# Exploring a minibinder against HisH, swap by swap

The target is the bacterial imidazole glycerol phosphate synthase subunit HisH.

Target sequence: MFLLIDYRMGNLRSVAKALEKVGAAVTVRDTPPGSLDGVDAVVLPGVGHFAAAMHNLRAAGWVDFLAAARARDVPYLGLCLGLQVLYAGSDEAPGVAGLGVLPGHVAKFPADMRAGGRKLAVPHMGWNSVSHDGRDPLWAGRASGSYFYFVHSYYAPVGPETIGTCAYGLPFTAALRAPGLVACQFHPEKSQAGGLRLLANFVKEVRQ

Starting binder sequence: LTEREELKEEYEAIRKDFREMLAEKKKMREEAKNDGDKKRFEYLDNLIAQIKDNIKLMNRKLAKF

In silico complex, binder last:
């Protein structure tokens, strides 16, 4: 089954429904299970403030659980905030440590970004295209330049883990892969058929 | 559906979402104006301009079908 973590950072209903629609058996929990038996993958969604996210994850014991899952090679899918918490920290919450699985740091979009002589609104909100080389199985059936739904004021800089980029005043990590980890900054549960394809590709990868 | 038909439907869905966002954000911009909230008005004004540009982009992509 796919374990959907409820750490009180947003509404999980759309994520659960999207995963179920693509054939995942979903269990929602607000506290870690006693074992990893029967856990095929862990899904960490979320919206809101980085500091609240890390506080809630720590307070409920999810940090130790996620470390144990990673040590057991249980696949991880991060969505929006679930991507950002993988990093060492964030400009959104100076001095608050993330999970620290990835060495980089989440940055705030510059206040005065421009495109075509027009000031870009922050948060970045709406549909935007994602560029990729098509090599990662996450992209199966999705051409480079396909559209996904974004809503965020902070971003992960492009790094070695990056498998898809988006541009909003500057390039940033739209999706990433590291050992046992897949995450995206966009919301596949809000990205229509293309988002469902991406979730289906993750579910297929987990079952192989 | 074929890949071409799926892409057309995707662009149509995106354009529909942008049009709905545009209507919603225009209402919010009017409220910000009436409340004298200059920072919120400027944010929404920029966002609305971006949404309009994205609708034009979707129209160009859809013109190819």
């Amino acid at each position: 089954m796919f374990l959907l973590i409820d750490y009180r950072m947003g509404n999980l209903r759309s994520v659960a429904k999207a995963l179920e629609k693509v054939g995942a058996a979903v269990t929602v929990r607000d506290t870690p299970p006693g074992s990893l038996d029967g856990v095929d993958a862990v899904v960490l969604p979320g919206v809101g403030h980085f500091a609240a996210a890390m506080h809630n994850l720590r307070a409920a014991g999810w940090v130790d659980f996620l470390a144990a899952a990673r040590a057991r090679d249980v696949p991880y899918l991060g969505l929006c905030l679930g991507l950002q918490v993988l990093y060492a920290g964030s400009d959104e919450a100076p001095g608050v440590a993330g999970l620290g699985v990835l060495p980089g740091h989440v940055a705030k979009f510059p206040a005065d970004m421009r495109a075509g002589g027009r000031k870009l609104a922050v948060p970045h909100m709406g549909w935007n295209s994602v560029s990729h080389d098509g090599r990662d199985p996450l992209w199966a059936g999705r051409a480079s330049g396909s559209y996904f739904y974004f809503v965020h004021s902070y971003y992960a800089p492009v790094g070695p883990e990056t498998i898809g980029t988006c541009a909003y005043g500057l390039p940033f990590t739209a999706a990433l892969r590291a050992p046992g980890l897949v995450a995206c900054q966009f919301h596949p549960e809000k990205s229509q058929a293309g988002g469902l394809r991406l979730l289906a590709n993750f579910v297929k990868e987990v079952r192989q | 559906l074929t890949e071409r038909e799926e892409l057309k439907e995707e662009y149509e869905a995106i354009r529909k979402d942008f049009r709905e966002m545009l209507a919603e954000k225009k209402k919010m911009r009017e409220e910000a104006k009436n409340d004298g909230d200059k920072k919120r008005f400027e944010y929404l004004d920029n966002l609305i301009a971006q949404i309009k540009d994205n609708i034009k982009l979707m129209n160009r992509k859809l013109a190819k079908f």

All structures and binding effects described here are computed, not measured.

## 1. What does M58->F do?

Result: The modelled interface improves greatly, and this candidate becomes the current lead.

Position 58, on the binder's second helix, rests against target Y147 both before and after the swap. The gain probably comes from a better fit to the same partner, since phenylalanine offers the tyrosine a broad, rigid ring where methionine offers a flexible chain.

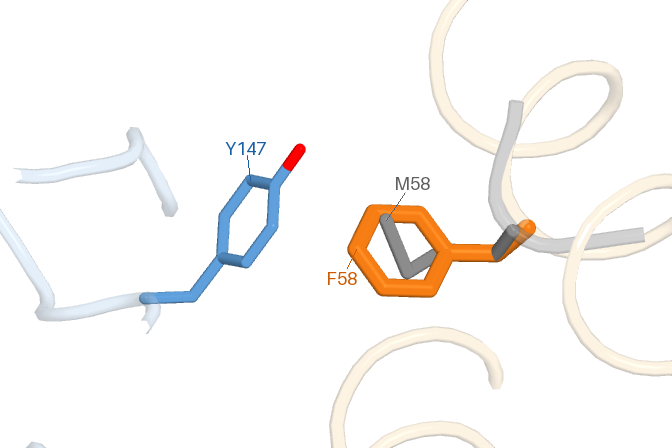
M58->F beside target Y147, with the old side chain in gray, the new one in orange and the target in blue. In every panel, a dashed line is a polar contact in that particular model; a bond that most other predictions lack is treated as absent in the text.

## 2. How does D53->E + K61->I fare?

Result: The calculation strongly disfavors the pair, so the current lead stays.

On helix 2, binder D53 forms a salt bridge with target R118, and binder K61 lies against target Y147. Glutamate keeps the charge but lengthens the reach, while isoleucine is shorter than lysine and uncharged. The candidate cannot be placed reliably on the target, so its contacts are unknown and neither swap can be singled out.

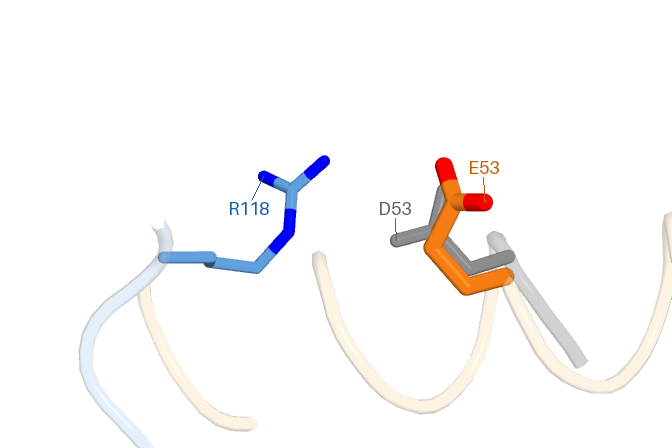
D53->E near target R118, with the candidate laid onto the earlier design's pose.

## 3. What comes of I14->M + L47->E?

Result: These swaps are expected to hurt badly and are dropped.

Binder I14, on helix 1, nestles against target W127 and Y147, while binder L47, on helix 2, meets target A121 and M125. Both patches are largely nonpolar. A charge at 47 is a plausible culprit, but methionine could also fit poorly at 14, and the predicted arrangement is too uncertain to tell.

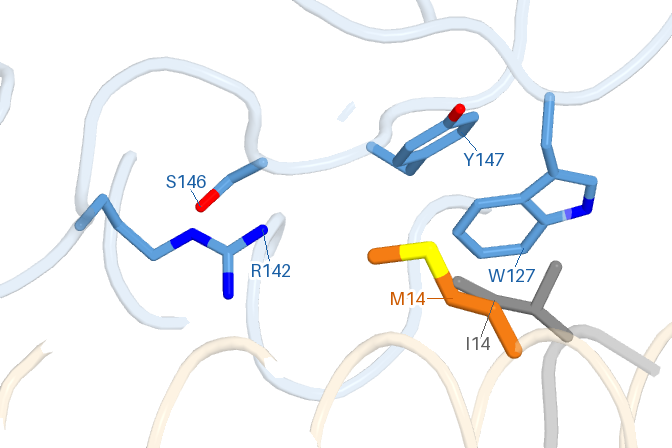
I14->M among target W127, R142, S146 and Y147.

## 4. What happens with L47->Q?

Result: The modelled interface deteriorates sharply, and leucine stays.

Glutamine only grazes target A121 and M125, which leucine sits against, and binder Y43 also loses its contact with target A121. The two side chains are similar in size, so the polar amide is likely a poor substitute for leucine's hydrocarbon tip on this greasy surface.

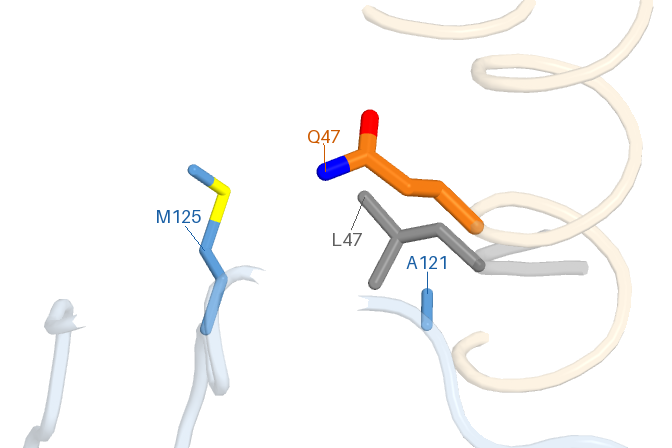
L47->Q beside target A121 and M125.

## 5. What is the effect of I14->E?

Result: This candidate is heavily disfavored by the calculation and is set aside.

No trustworthy binding geometry emerges, so the explanation rests on the old contacts. Isoleucine lies against the rings of target W127 and Y147. A carboxylate there would presumably have to shed water while offering less nonpolar surface in return.

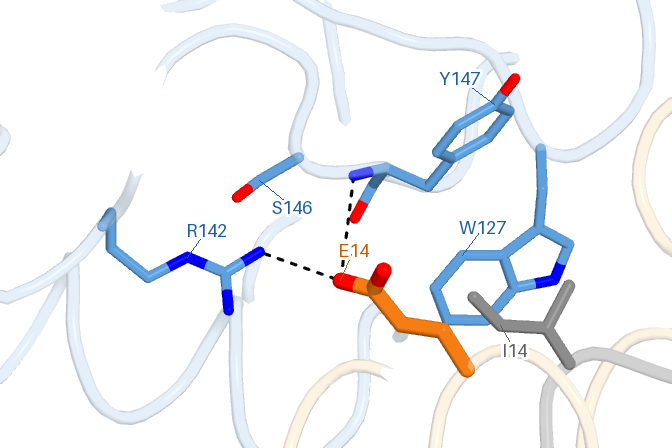
I14->E with target W127, R142, S146 and Y147.

## 6. Where does L47->K + L57->I take the design?

Result: The pair is expected to hurt a great deal, leaving the current lead unchanged.

Binder K47 still touches target M125 and adds a hydrogen bond to its backbone, but the contact with target A121 goes. Further along helix 2, L57 brushes target Y147, whereas I57 finds no lasting partner. Binder Y43 also loses target V122. The new hydrogen bond apparently cannot repay the lost packing, though the swaps are not tested separately.

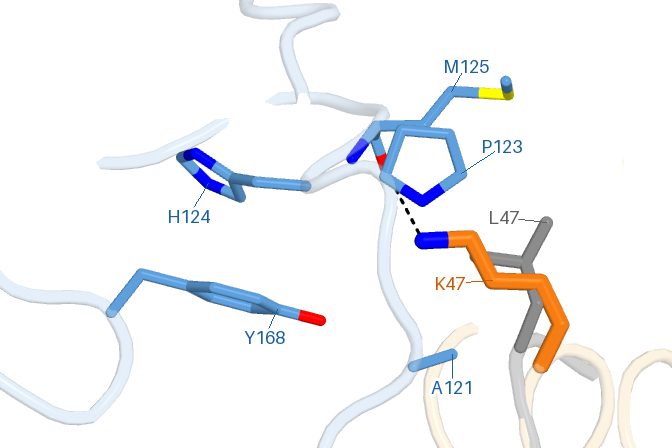
L47->K among target A121, P123, H124, M125 and Y168.

## 7. What about M21->V + N46->D?

Result: The calculation disfavors this candidate by a wide margin, and neither swap is kept.

Binder M21, on helix 1, lightly touches target M125, G126 and Y149. Binder N46, on helix 2, leans on target K119. Valine has less reach than methionine, and both incoming residues are relatively poor helix formers. That might outweigh any attraction between aspartate and the target's lysine, but without a dependable model of the complex it remains a guess.

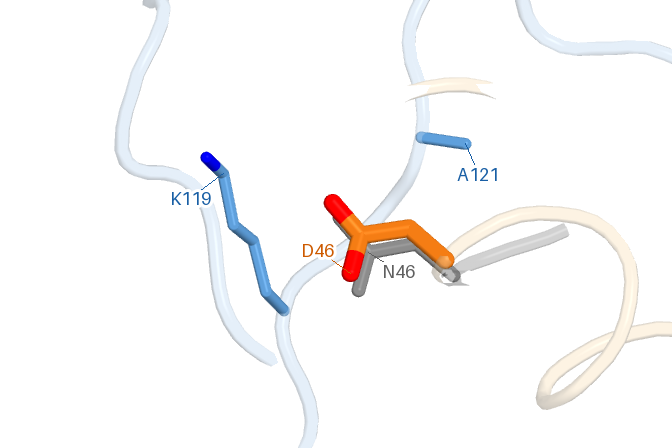
N46->D near target K119 and A121.

## 8. How does D17->F play out?

Result: The modelled interface deteriorates, so aspartate is retained.

On helix 1, D17 both touches target W127 and hydrogen-bonds to it. Phenylalanine lies against target W127 and Y149 but cannot make that bond, and binder L47 loses contact with target M125. The polar partnership seems to be worth more here than extra aromatic surface.

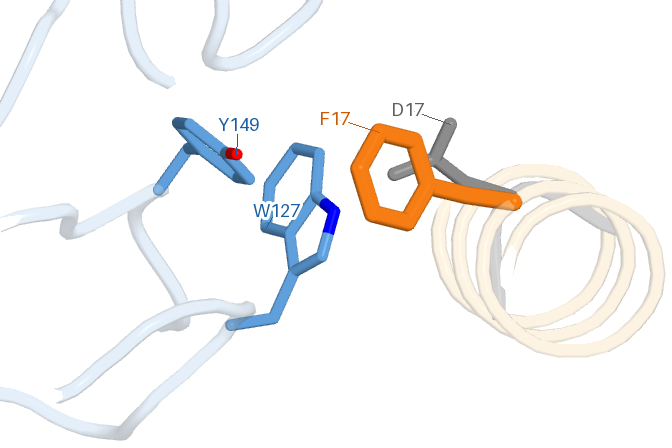
D17->F beside target W127 and Y149.

## 9. What does L47->I do?

Result: The swap is expected to hurt severely and is not carried forward.

Isoleucine meets target A121 and M125 just as leucine does, so the contacts do not explain the result. It branches closer to the backbone, which may alter the fit or suit the helix less well. Being hydrophobic appears not to be enough at this position.

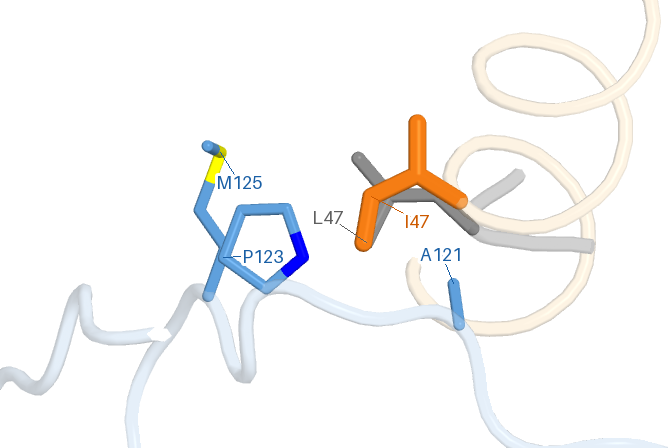
L47->I with target A121, P123 and M125.

## 10. How does N54->K fare?

Result: The calculation favors it, and K54 joins F58 in the current lead.

Asparagine at this helix 2 position has no consistent contact with the target. The longer lysine just reaches target W127, N128 and Y147. Extra reach may account for the gain, although such faint contacts make that a tentative explanation.

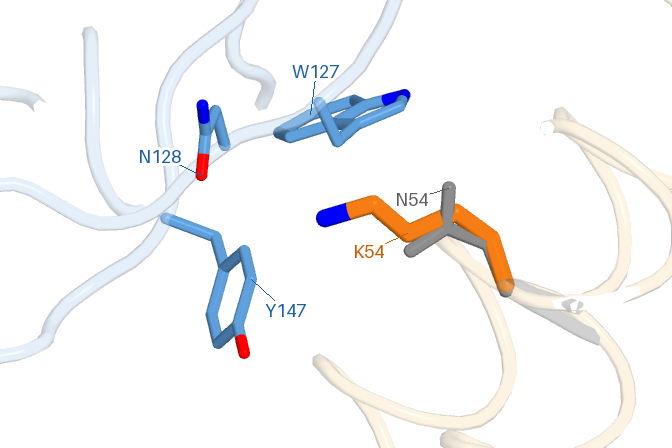
N54->K near target W127, N128 and Y147.

## 11. What happens with F58->M?

Result: The modelled interface deteriorates steeply, and F58 stays.

This reverses the first swap, now with binder K54 present. Methionine still touches target Y147, but binder L47 loses target M125. The outcome reinforces the idea that a ring fits best against the tyrosine, and suggests that it may help seat the rest of helix 2.

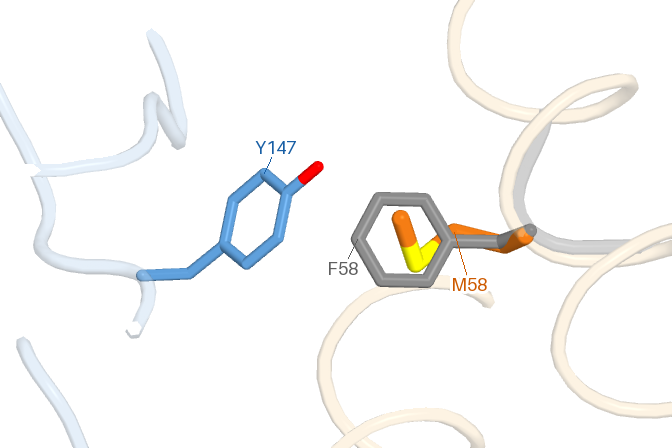
F58->M beside target Y147.

## 12. What comes of Y43->R + D53->Y?

Result: The pair is strongly disfavored by the calculation, so the current lead holds.

Both positions are on helix 2. Binder Y43 covers target A121, V122 and P123, while arginine merely skims the first two. Tyrosine at 53 trades the salt bridge to target R118 for a glancing touch, and binder L47 loses target M125. Giving up either the ring against the loop or the charge pair could be costly, and their shares cannot be separated.

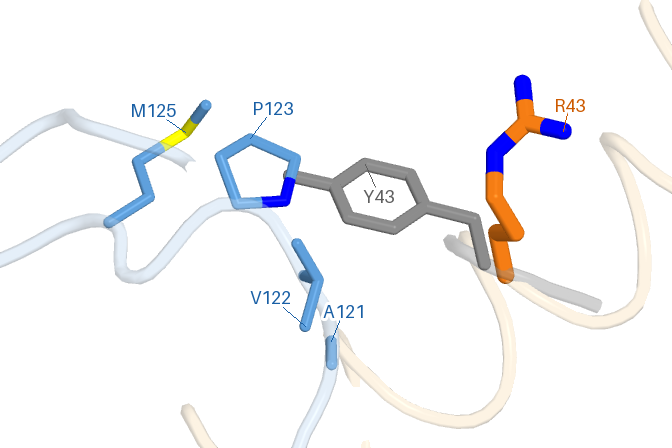
Y43->R with target A121, V122, P123 and M125.

## 13. What is the effect of E42->K + F58->I?

Result: Together they are expected to hurt greatly, and both are discarded.

Binder E42, on helix 2, makes a salt bridge with target K119, so lysine could turn attraction into repulsion. Isoleucine at 58 removes the ring that meets target Y147. Either might matter, but the prediction does not settle on a credible placement in which to check.

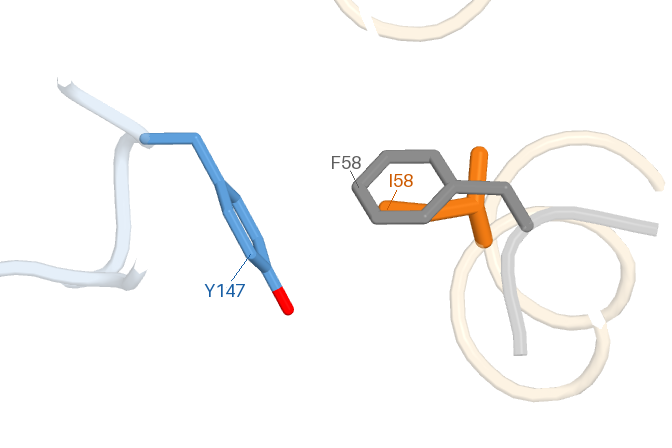
F58->I near target Y147.

## 14. What about D45->E + F58->M?

Result: The modelled interface deteriorates substantially, and the current lead is unchanged.

Neither aspartate nor glutamate at position 45, on helix 2, keeps a contact with the target. Methionine at 58 still meets target Y147. Because F58->M alone already causes a large predicted loss in this same lead, it is the likely cause, and D45->E does not rescue it.

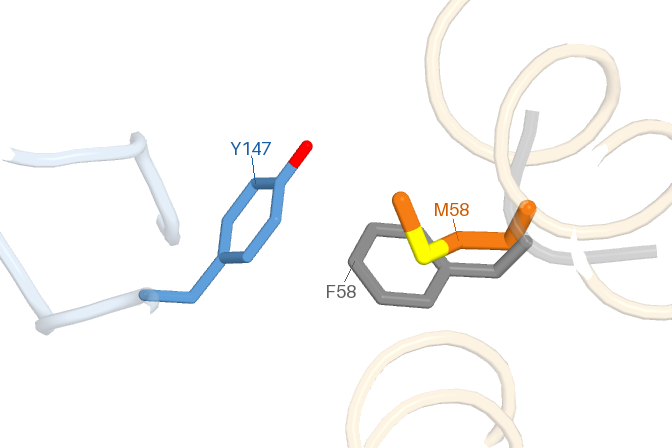
F58->M with target Y147.

## 15. How does F18->Y + N46->T play out?

Result: The modelled interface improves, and both swaps enter the current lead.

On helix 1, tyrosine preserves phenylalanine's contact with target W127, extends to target G126 and hydrogen-bonds to the W127 backbone. On helix 2, N46 touches target A121 in the outgoing lead, while T46 touches both A121 and K119. The salt bridge from binder E42 to target K119 is lost.

Adding a hydrogen bond while keeping the ring is an appealing explanation, but the wider contact at 46 may contribute too.

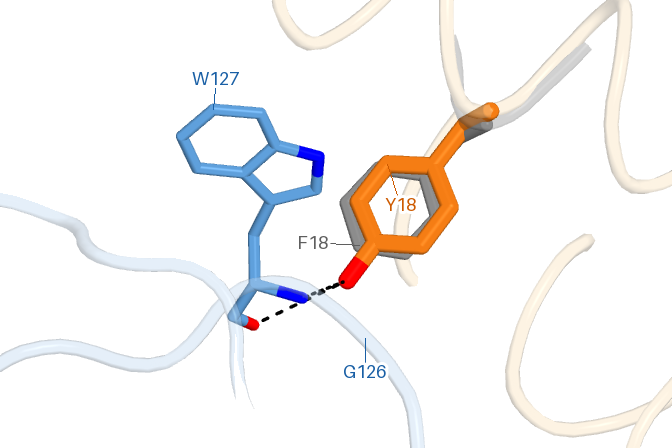
F18->Y beside target G126 and W127.

## 16. Where does E10->Y + L47->I take the design?

Result: The calculation disfavors the combination, and it is left behind.

Tyrosine at 10, on helix 1, touches target W127, R142, Q192 and G194 and hydrogen-bonds to the backbones of target Y147 and S191. Binder A13 picks up target Q192, and binder I47 meets target A121 as well as M125. However, the salt bridge from binder E10 to target R142 disappears.

More contacts need not mean a better prediction. Since L47->I is strongly disfavored alone in an earlier lead, it may be responsible here, leaving the value of Y10 unresolved.

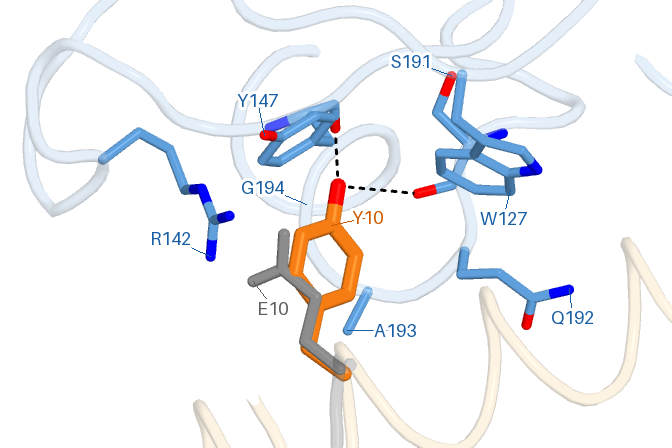
E10->Y among target W127, R142, Y147, S191, Q192 and G194.

## 17. What does I14->F do?

Result: This swap is expected to hurt, so isoleucine remains.

Phenylalanine has the same target partners, W127 and Y147, and the contacts give no clear reason for the loss. The larger ring may fit less comfortably beside two bulky aromatic side chains.

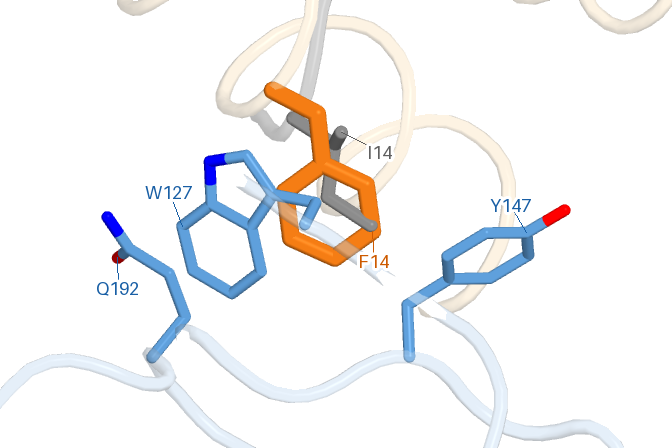
I14->F with target W127, Y147 and Q192.

## The final design and what HisH wants from a binder

The best design overall is candidate 15, which carries F18->Y + N46->T + N54->K + M58->F. The calculation strongly favors it over the start, and its interface is predicted with confidence.

Final binder sequence: LTEREELKEEYEAIRKDYREMLAEKKKMREEAKNDGDKKRFEYLDTLIAQIKDKIKLFNRKLAKF

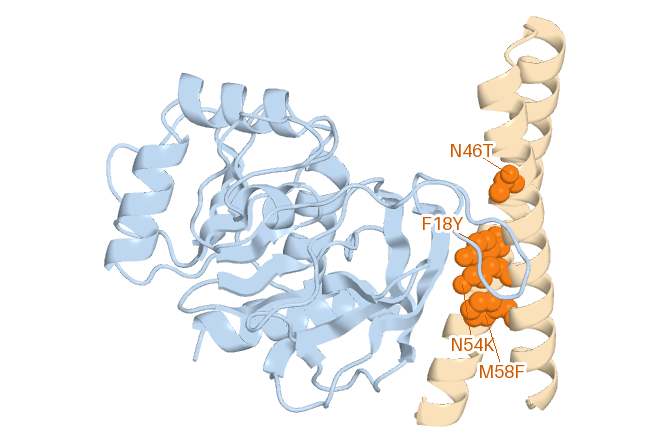
The whole final complex, with the target in pale blue, the binder in pale orange and the side chains that differ from the start as orange spheres.

Around target W127 and Y147, the predictions favor well-fitted nonpolar side chains backed by hydrogen bonds. Binder position 58 does best with phenylalanine against Y147, which binder Y11 and K61 also touch, and position 14 does best with isoleucine against both rings. Binder D17 hydrogen-bonds to target W127, and in the final model both Y18 and the long K54 bond to that residue's backbone.

Along target R118 to M125, the predictions favor leucine at binder position 47, against M125. The preferred design also has an aromatic Y43 over target A121 to P123 and a small T46 against target K119 and A121, though T46 is tested only alongside Y18. Binder Q50, never varied, hydrogen-bonds to target Y168 and the A121 backbone. Acidic side chains at binder positions 10 and 53 pair with target R142 and R118, but no candidate isolates their worth.

The calculations argue against a charge or a larger ring at binder position 14, against trading the hydrogen bond at 17 for bulk, and against removing the ring at 58. They also disfavor every candidate that replaces L47, even with its isomer isoleucine.